Substitutions in a minibinder against a Pelagibacterium class IV aminotransferase

The starting design was an 88-residue minibinder that rested two helices against a class IV aminotransferase from Pelagibacterium. All structures and binding effects described here were predicted by computation, and none was measured.

Target: MTTDSAISLIETLLWEQDAGYSLMDRHLKRLEHSALFFGIPLNLYEIGNLLTGTAAGFETERMRVRLLLDQEGVPSITATPLTPPDPRQPFRFVIARERVDTDDIYLRHKTTHRAFLDEPRLCATASWGVDEVVFLNQLGQLTEGSYTSLFLERDGKLLTPSIECGLLPGTLRAELLATGRACEALLYPADLSTADRIWLGNSVRGLLLAQLEIPPDSLSEHIGA

Starting design: MSKKEKKKFRKKAEEYFLDQSEIWLELILGLYEVLEKLIENGSDPEKIEKLRKKFEKAVEKLLKFIENYLKNKKKEEDDDELFEEEKE

Backbone model:
Amino acid sequence: MTTDSAISLIETLLWEQDAGYSLMDRHLKRLEHSALFFGIPLNLYEIGNLLTGTAAGFETERMRVRLLLDQEGVPSITATPLTPPDPRQPFRFVIARERVDTDDIYLRHKTTHRAFLDEPRLCATASWGVDEVVFLNQLGQLTEGSYTSLFLERDGKLLTPSIECGLLPGTLRAELLATGRACEALLYPADLSTADRIWLGNSVRGLLLAQLEIPPDSLSEHIGA
Amino acid sequence: MSKKEKKKFRKKAEEYFLDQSEIWLELILGLYEVLEKLIENGSDPEKIEKLRKKFEKAVEKLLKFIENYLKNKKKEEDDDELFEEEKE
Repeated sequence: MTTDSAISLIETLLWEQDAGYSLMDRHLKRLEHSALFFGIPLNLYEIGNLLTGTAAGFETERMRVRLLLDQEGVPSITATPLTPPDPRQPFRFVIARERVDTDDIYLRHKTTHRAFLDEPRLCATASWGVDEVVFLNQLGQLTEGSYTSLFLERDGKLLTPSIECGLLPGTLRAELLATGRACEALLYPADLSTADRIWLGNSVRGLLLAQLEIPPDSLSEHIGA
Repeated sequence: MSKKEKKKFRKKAEEYFLDQSEIWLELILGLYEVLEKLIENGSDPEKIEKLRKKFEKAVEKLLKFIENYLKNKKKEEDDDELFEEEKE
């Protein structure tokens, strides 16, 4: 519908000095798919040149690179140095109260229309110091984090919520599925407790060992602010 | 904080409490069901013990969460009663 608020498409990539952009082809393919869906002009040659040219100026070994493509097809890039996570600290998360709708198109495309994912995380971080939230859909099924994909390890194999549950086709997720390291499944909260390990991840951060927490209390004065 | 803002905050806190409690009950029941089957089938004792510890820890976390909620709710009720007495 032409009355919707303006959106931009987002791709966030890891760049490393001697390896270049991680999963570049998957990021560009996802961008192309979303651009086609929303009718946004896309010039992949221009995008590739912009990403390469921007990287020529990087002064640190690892960069988080955020590409925006506006509704007129105009790209812009911002980049920030990336500090590796401390491997001795588990990535802490809680289950979001907010539910996602399996049919919400903004789950399937990475756009600036994402406050419904970001705000629950920001509130949880402000309230309890956690790193992420994980969502359930209206059927009570696990979906994803606000900026990560969810993987449950069982007997050496990773299970990840099925795309039909309402989630972003994450680039790391796609890679793990294509190589056979992960399989899709319908997953529920009980599966978090019975899993051998819980992982949260994306192409920038990789897989991070995660720990489910219950909030220390139900006081959430930062939620909804 | 106004009375209207306090009431809204308390309502949100109650909603969060009920939501999280329900989710954790589901987690606990899932552990119970798997544990029950492992015991009935005579499965590996080490696997049973690990799952039993997960179950016990999950129950303890939920009980602490409930206790904290009830303590906070009682404190708010006591503060409201003190304020009303001071007005008289």

The binder's first helix ran from target Leu219, past Arg97 and Ile95, to Pro189, Ser193 and Thr194. Its second helix lay along the target's Ile214 to Leu219 stretch and also reached the backbone at Ser193 and Ala195. Each variant was made from, and compared with, the baseline: the best design up to that point, initially the starting design. Substitutions always refer to the binder.

Variant 1 combined A13N and W24Y in the first helix. Ala13 had sat against target Leu219, and Trp24 had covered Leu212, Glu213 and Ile214. Predicted binding was sharply reduced, and no reliable binding arrangement emerged. A smaller ring may have covered the nonpolar patch less well, or a polar amide may have suited Leu219 poorly.

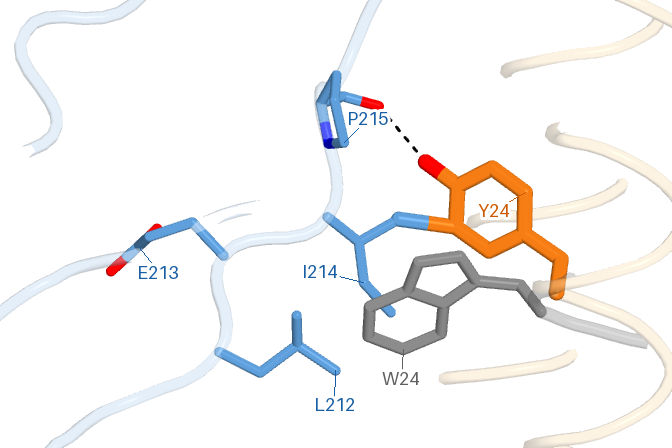
W24Y near target Leu212, Glu213, Ile214 and Pro215, with the old side chain in gray, the new one in orange and target residues in blue. Only one of the repeated predictions is pictured each time, with dashes for its possible hydrogen bonds; only those that persist from model to model count as bonds in the text.

Variant 2 carried K12H and A13Y, replacing a lysine that grazed target Gly224 and the alanine beside Leu219. It came out far behind in the prediction. His12 hydrogen-bonded to target Arg97 and Tyr13 still met Leu219, but the binder shifted, losing its Asp19 salt bridge to Arg99 and its Phe65 contact with Asp217. The bulk of tyrosine may have displaced the helix.

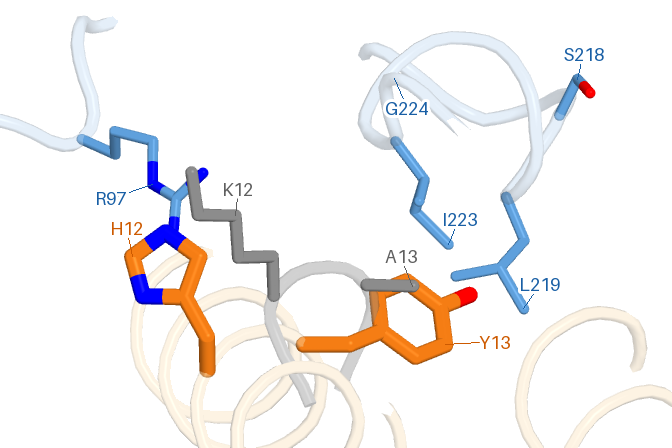
A13Y and K12H with target Arg97, Ser218, Leu219, Ile223 and Gly224.

Variant 3 introduced Y16H, K54A and L62Q. Tyr16, in the first helix, had lain against target Arg97, Trp128 and Ile223. In the second helix, Lys54 had hydrogen-bonded to the backbone of Ser193 and Ala195, and Leu62 had brushed Ile214. The variant underperformed severely in silico and could not be placed with confidence. Alanine cannot make the lysine's hydrogen bonds, which was one possible cause among the three changes.

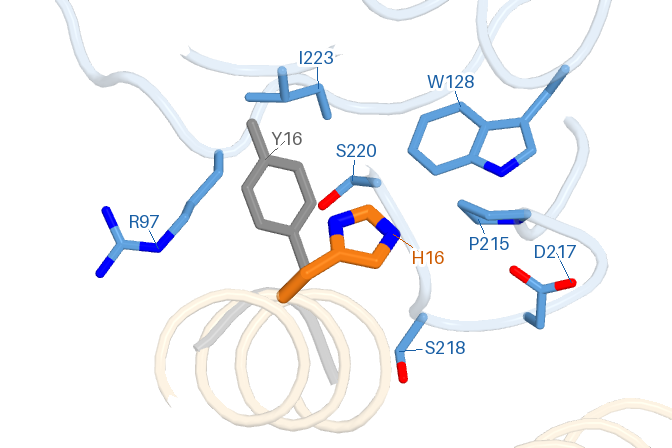
Y16H laid onto the baseline pose, near target Arg97, Trp128, Ser218 and Ile223.

Variant 4 paired L27K with L31D in the first helix. Leu27 had nestled among target Pro189, Ser193 and Leu212, with a backbone hydrogen bond to Ser193, while Leu31 had touched Ser193 and Thr194. The pair was expected to reduce affinity greatly, and the complex became uncertain. Burying charged groups where leucines had been probably cost both nonpolar contact and favorable interactions with water.

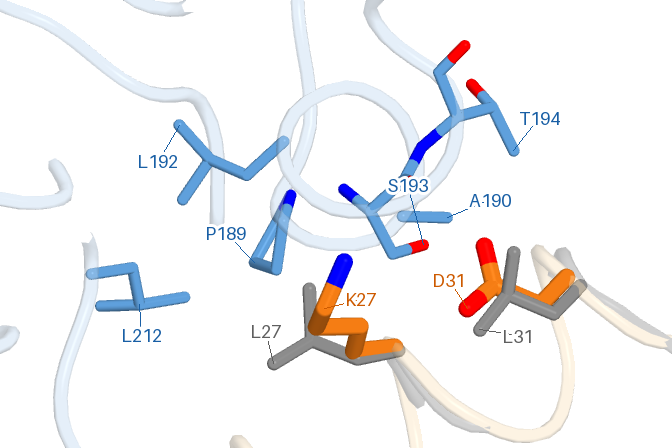
L27K and L31D laid onto the baseline pose, with target Pro189, Ser193, Thr194 and Leu212.

In variant 5, F9V, E26W and L27S altered three contacts of the first helix: Phe9 with target Leu219 and Glu221, Glu26 with Pro189, and Leu27 with the surface around Ser193. Predicted binding fell steeply, leaving no dependable model of the interface. Valine and serine both removed nonpolar bulk, and tryptophan may have crowded Pro189.

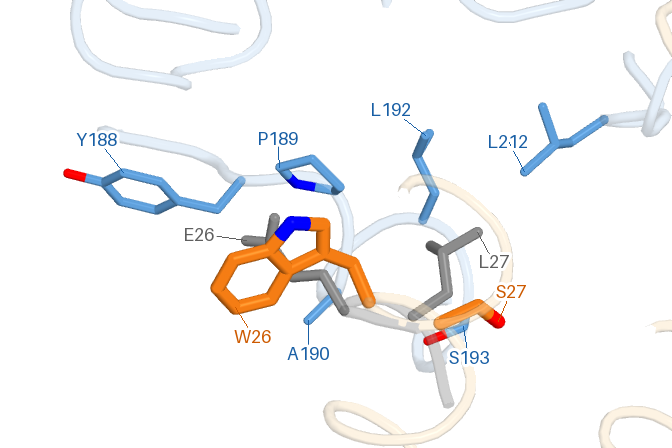
L27S and E26W laid onto the baseline pose, with target Tyr188, Pro189, Ser193 and Leu212.

Variant 6 combined F17N, L27M and F65L. Phe17 had only skimmed target Ser218, Leu27 had sat between Pro189 and Leu212, and Phe65, in the second helix, had spanned Ile214, Pro215, Asp217 and Ser218. This variant finished well behind the baseline in the prediction. Met27 kept the leucine's neighbors and added Ala190, Asn17 grazed Pro215, and Leu65 retained only Ile214. The binder moved, gaining a Tyr16 hydrogen bond to the Ile95 backbone and a Lys64 contact with Ile214, but losing the Asp19 salt bridge and the Asn68 hydrogen bond to Pro216. Poorer coverage of the target loop at position 65 plausibly contributed.

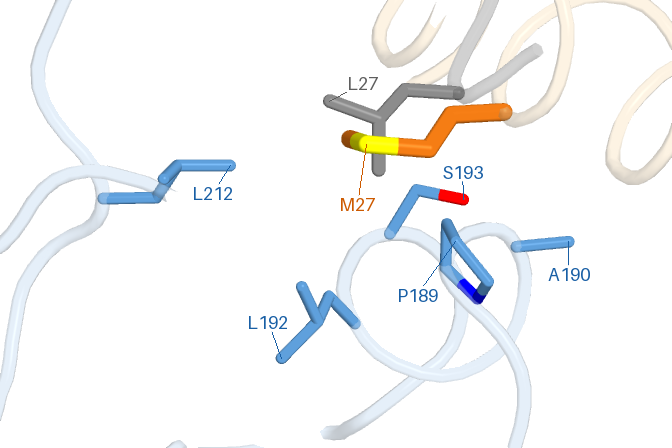
L27M with target Pro189, Ala190, Leu192, Ser193 and Leu212.

Variant 7 made K12D and Y16K, changing the lysine near target Gly224 and the tyrosine against Arg97, Trp128 and Ile223. Predicted binding was much reduced, with no trustworthy placement. Lys16 would have brought a positive charge close to Arg97, so repulsion was a possible explanation.

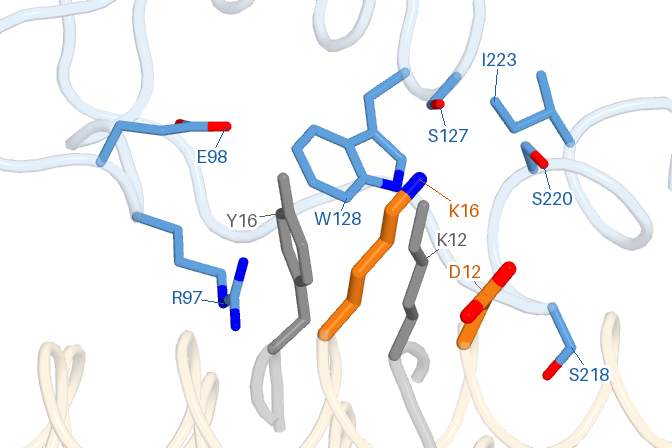
Y16K and K12D near target Arg97, Glu98, Trp128 and Ile223.

Variant 8 placed glutamine at two sites through Y16Q and K54Q, removing the ring beside target Trp128 and the amine that bonded to the Ser193 and Ala195 backbone. It underperformed by a wide margin in silico, and its position on the target was unresolved. Glutamine is shorter than lysine and uncharged, so it may have engaged those backbone carbonyls poorly, although position 16 could equally have been responsible.

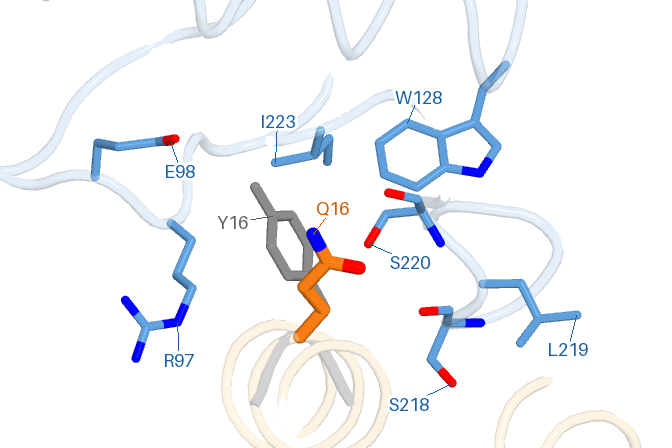
Y16Q laid onto the baseline pose, near target Arg97, Trp128, Ser218 and Ile223.

Variant 9 changed the second helix with F65L, N68S and N72F. Phe65 had covered the target loop around Ile214, Asn68 had hydrogen-bonded to the Pro216 backbone, and Asn72 had touched Leu219. A large loss of affinity was predicted, and no convincing complex formed. Shortening two side chains while enlarging a third probably spoiled the fit along this stretch.

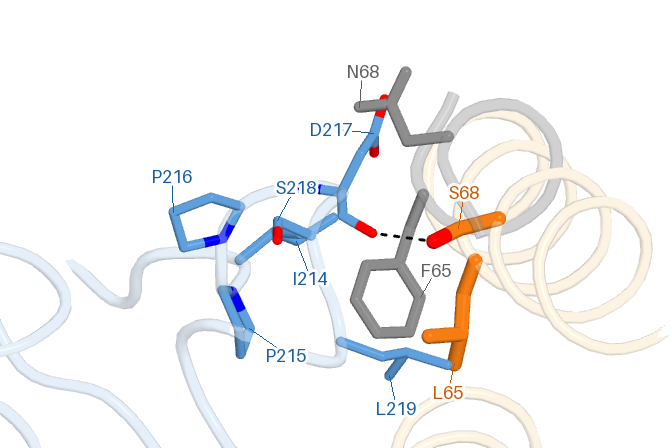
F65L and N68S along target Ile214 to Leu219.

Variant 10 joined Y16V to E26Y, replacing the tyrosine beside target Arg97 and Trp128 and the glutamate against Pro189. It fell far behind in the prediction and lacked a well-defined bound position. Valine is short and favors helices only weakly, while a ring at position 26 may have been too bulky.

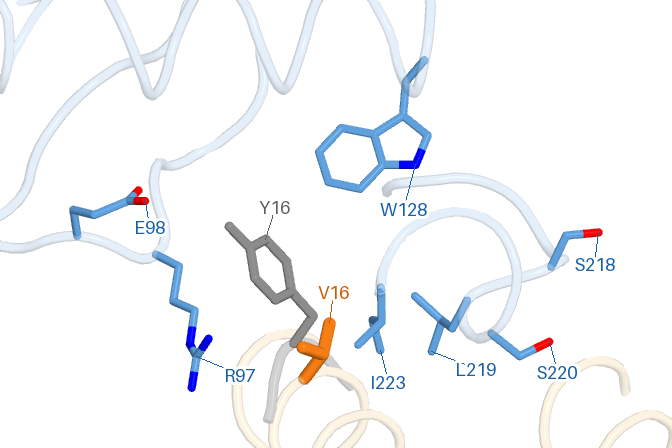
Y16V near target Arg97, Trp128, Ser218 and Ile223.

Variant 11 comprised Y16F, D19L and Y69R. Tyr16 had contacted target Arg97, Trp128 and Ile223, Asp19 had formed the salt bridge to Arg99, and Tyr69, in the second helix, had just reached Ser218. Predicted binding was greatly reduced. Phe16 met Arg97, Trp128, Pro215 and Leu219, but Leu19 touched only Arg97 and Arg69 made no lasting contact. Binder Ile23 also lost Leu136, and Phe65 lost Asp217. Leucine may have offered too little in exchange for the salt bridge.

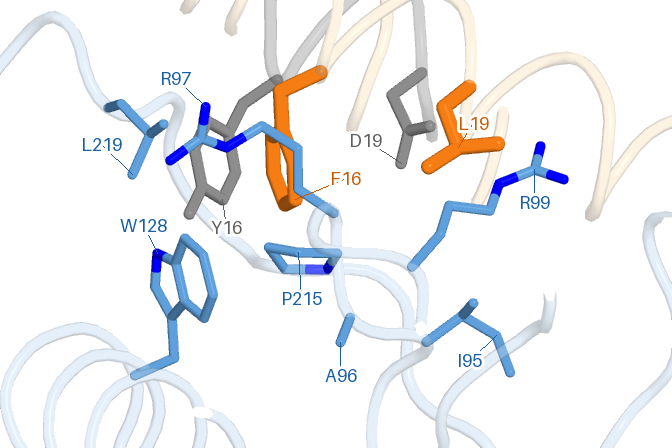
Y16F and D19L with target Ile95, Arg97, Arg99, Trp128, Pro215 and Leu219.

Variant 12 carried A13S and V34N, at first-helix positions that had met target Leu219 and, faintly, Thr194. It underperformed heavily in silico, with no reliable docking position. Both substitutions put polar groups in place of small nonpolar ones and may have weakened the helix, but the modest original contacts did not explain so large an effect.

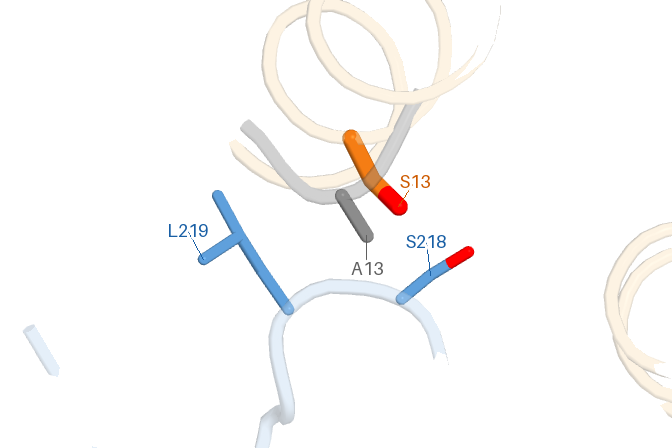
A13S beside target Ser218 and Leu219.

Variant 13 introduced F17P and D19Y, replacing the phenylalanine that skimmed target Ser218 and the aspartate paired with Arg99. These were expected to reduce affinity substantially. Tyr19 lay against Ala96 and Arg97, while Pro17 had no stable partner. The binder shifted, and its Ile23, Phe65 and Asn68 lost their links to Leu136, Asp217 and Pro216, respectively. Proline probably distorted the first helix, so the result said little about tyrosine itself.

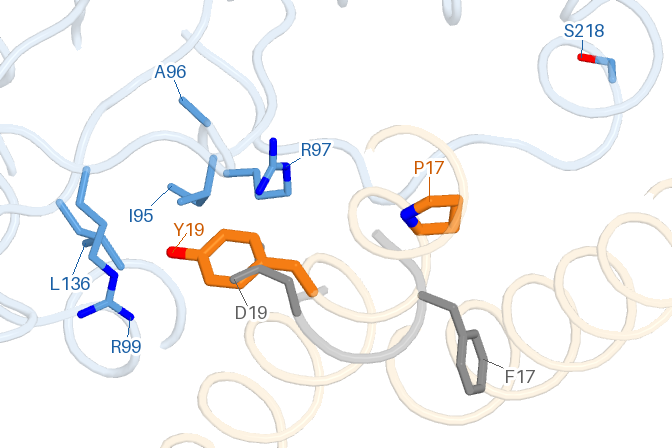
D19Y and F17P with target Ile95, Ala96, Arg97, Arg99, Leu136 and Ser218.

Variant 14 combined Y16E and F65Y. Tyr16 had rested against target Arg97, Trp128 and Ile223, and Phe65 against Ile214, Pro215, Asp217 and Ser218. Predicted binding was improved, and this variant became the baseline. Glu16 hydrogen-bonded to Ser218, and Tyr65 kept Ile214 and Asp217. Although Asn68 lost its bond to Pro216, binder Tyr69 now lay against Asp217 and Leu219, and Asn72 hydrogen-bonded to Asp217. A negative charge near Arg97 may have offered what the earlier replacements at position 16 lacked, or the gain may have come from the rearranged contacts of the second helix.

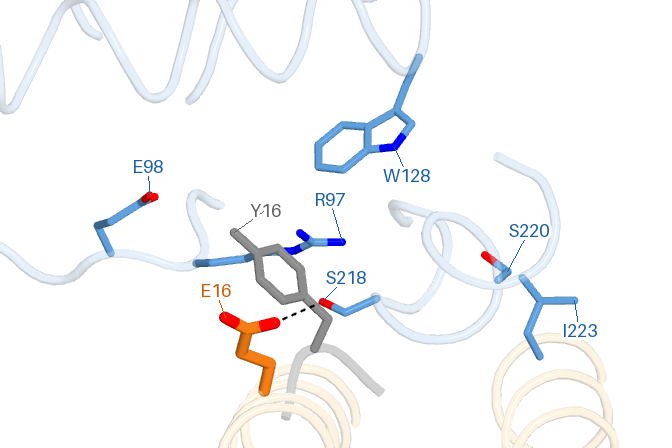
Y16E near target Arg97, Trp128, Ser218 and Ile223.

Variant 15 added D19F, L63A and D79Q to that baseline. Asp19 had been paired with target Arg99, whereas Leu63 and Asp79, in the second helix, had no persistent target contacts. The variant outperformed the baseline in silico and replaced it. Phe19 spread across Ile95, Ala96, Arg97 and Leu136, while Ala63 and Gln79 stayed off the target. Binder Glu15 gained a salt bridge to Arg97, Glu16 traded its Ser218 bond for contact with Trp128, and Ile23 lost Leu136. Phenylalanine covered more of this patch than leucine or tyrosine had in their variants and was the likeliest contributor, though it was not tested alone.

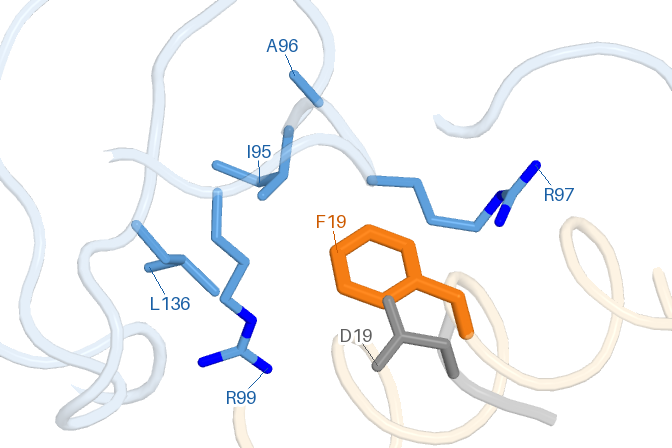
D19F with target Ile95, Ala96, Arg97, Arg99 and Leu136.

Variant 16 made R10L, N41E and S43A. Arg10 had grazed target Leu219, while Asn41 in the first helix and Ser43 in the following loop had no steady partners on the target. Predicted binding was essentially unchanged, and the baseline was kept. Leu10 also only brushed Leu219 and the other two remained out of contact, consistent with peripheral positions.

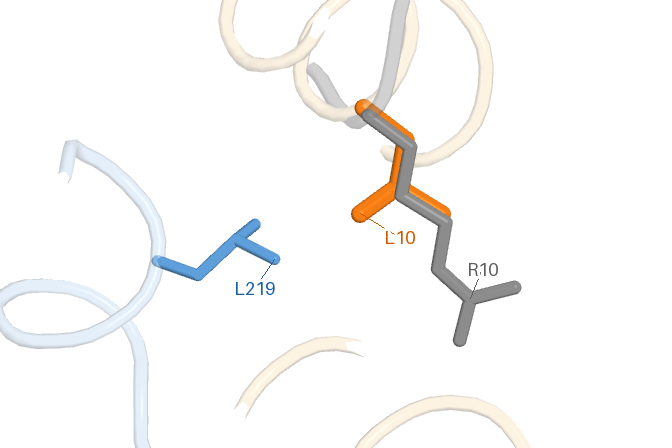
R10L beside target Leu219.

The best design overall was variant 15, which carried Y16E, D19F, L63A, F65Y and D79Q. It came out far ahead of the starting design in the prediction, with a confidently modelled interface in which Glu15 and Glu16 both formed salt bridges to target Arg97.

Final design: MSKKEKKKFRKKAEEEFLFQSEIWLELILGLYEVLEKLIENGSDPEKIEKLRKKFEKAVEKLAKYIENYLKNKKKEEDQDELFEEEKE

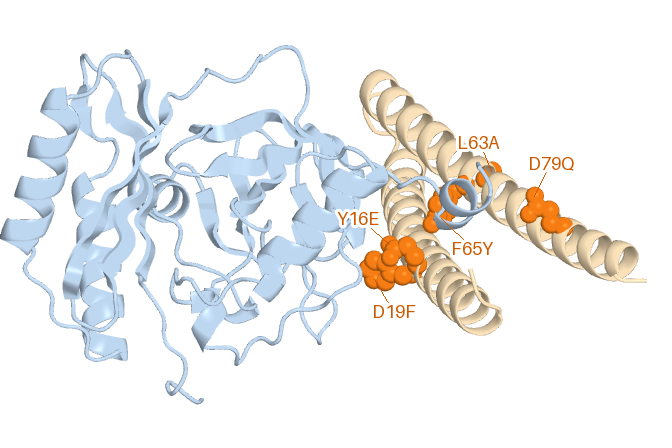
The final complex, with the target in pale blue, the binder in pale orange and side chains that differ from the start as orange spheres.

Taken together, the predictions favored a largely nonpolar face on the binder's first helix: Phe9 and a small Ala13 against target Leu219, Phe19 over Ile95 and Leu136, Ile23 against Ile95 and Pro189, Trp24 over Leu212 to Ile214, and Leu27 and Leu31 around Ser193. They also favored glutamates at positions 15 and 16 facing Arg97, and retained Gln20 and Lys54 as hydrogen-bond partners for the target backbone. On the second helix, the preferred design placed aromatic rings at positions 65 and 69 along Ile214, Asp217 and Leu219, with Asn72 bonding to Asp217. The original Tyr16 ring and the salt bridge to Arg99 were both replaceable.

The predictions disfavored variants with polar or bulky residues at position 13, lysine at 16, proline at 17, large rings at 26, charged or small polar residues in place of the leucines near Ser193, loss of Lys54, or leucine at 65. Because every variant carried several substitutions, these preferences were inferred from combinations and remain tentative for any single position.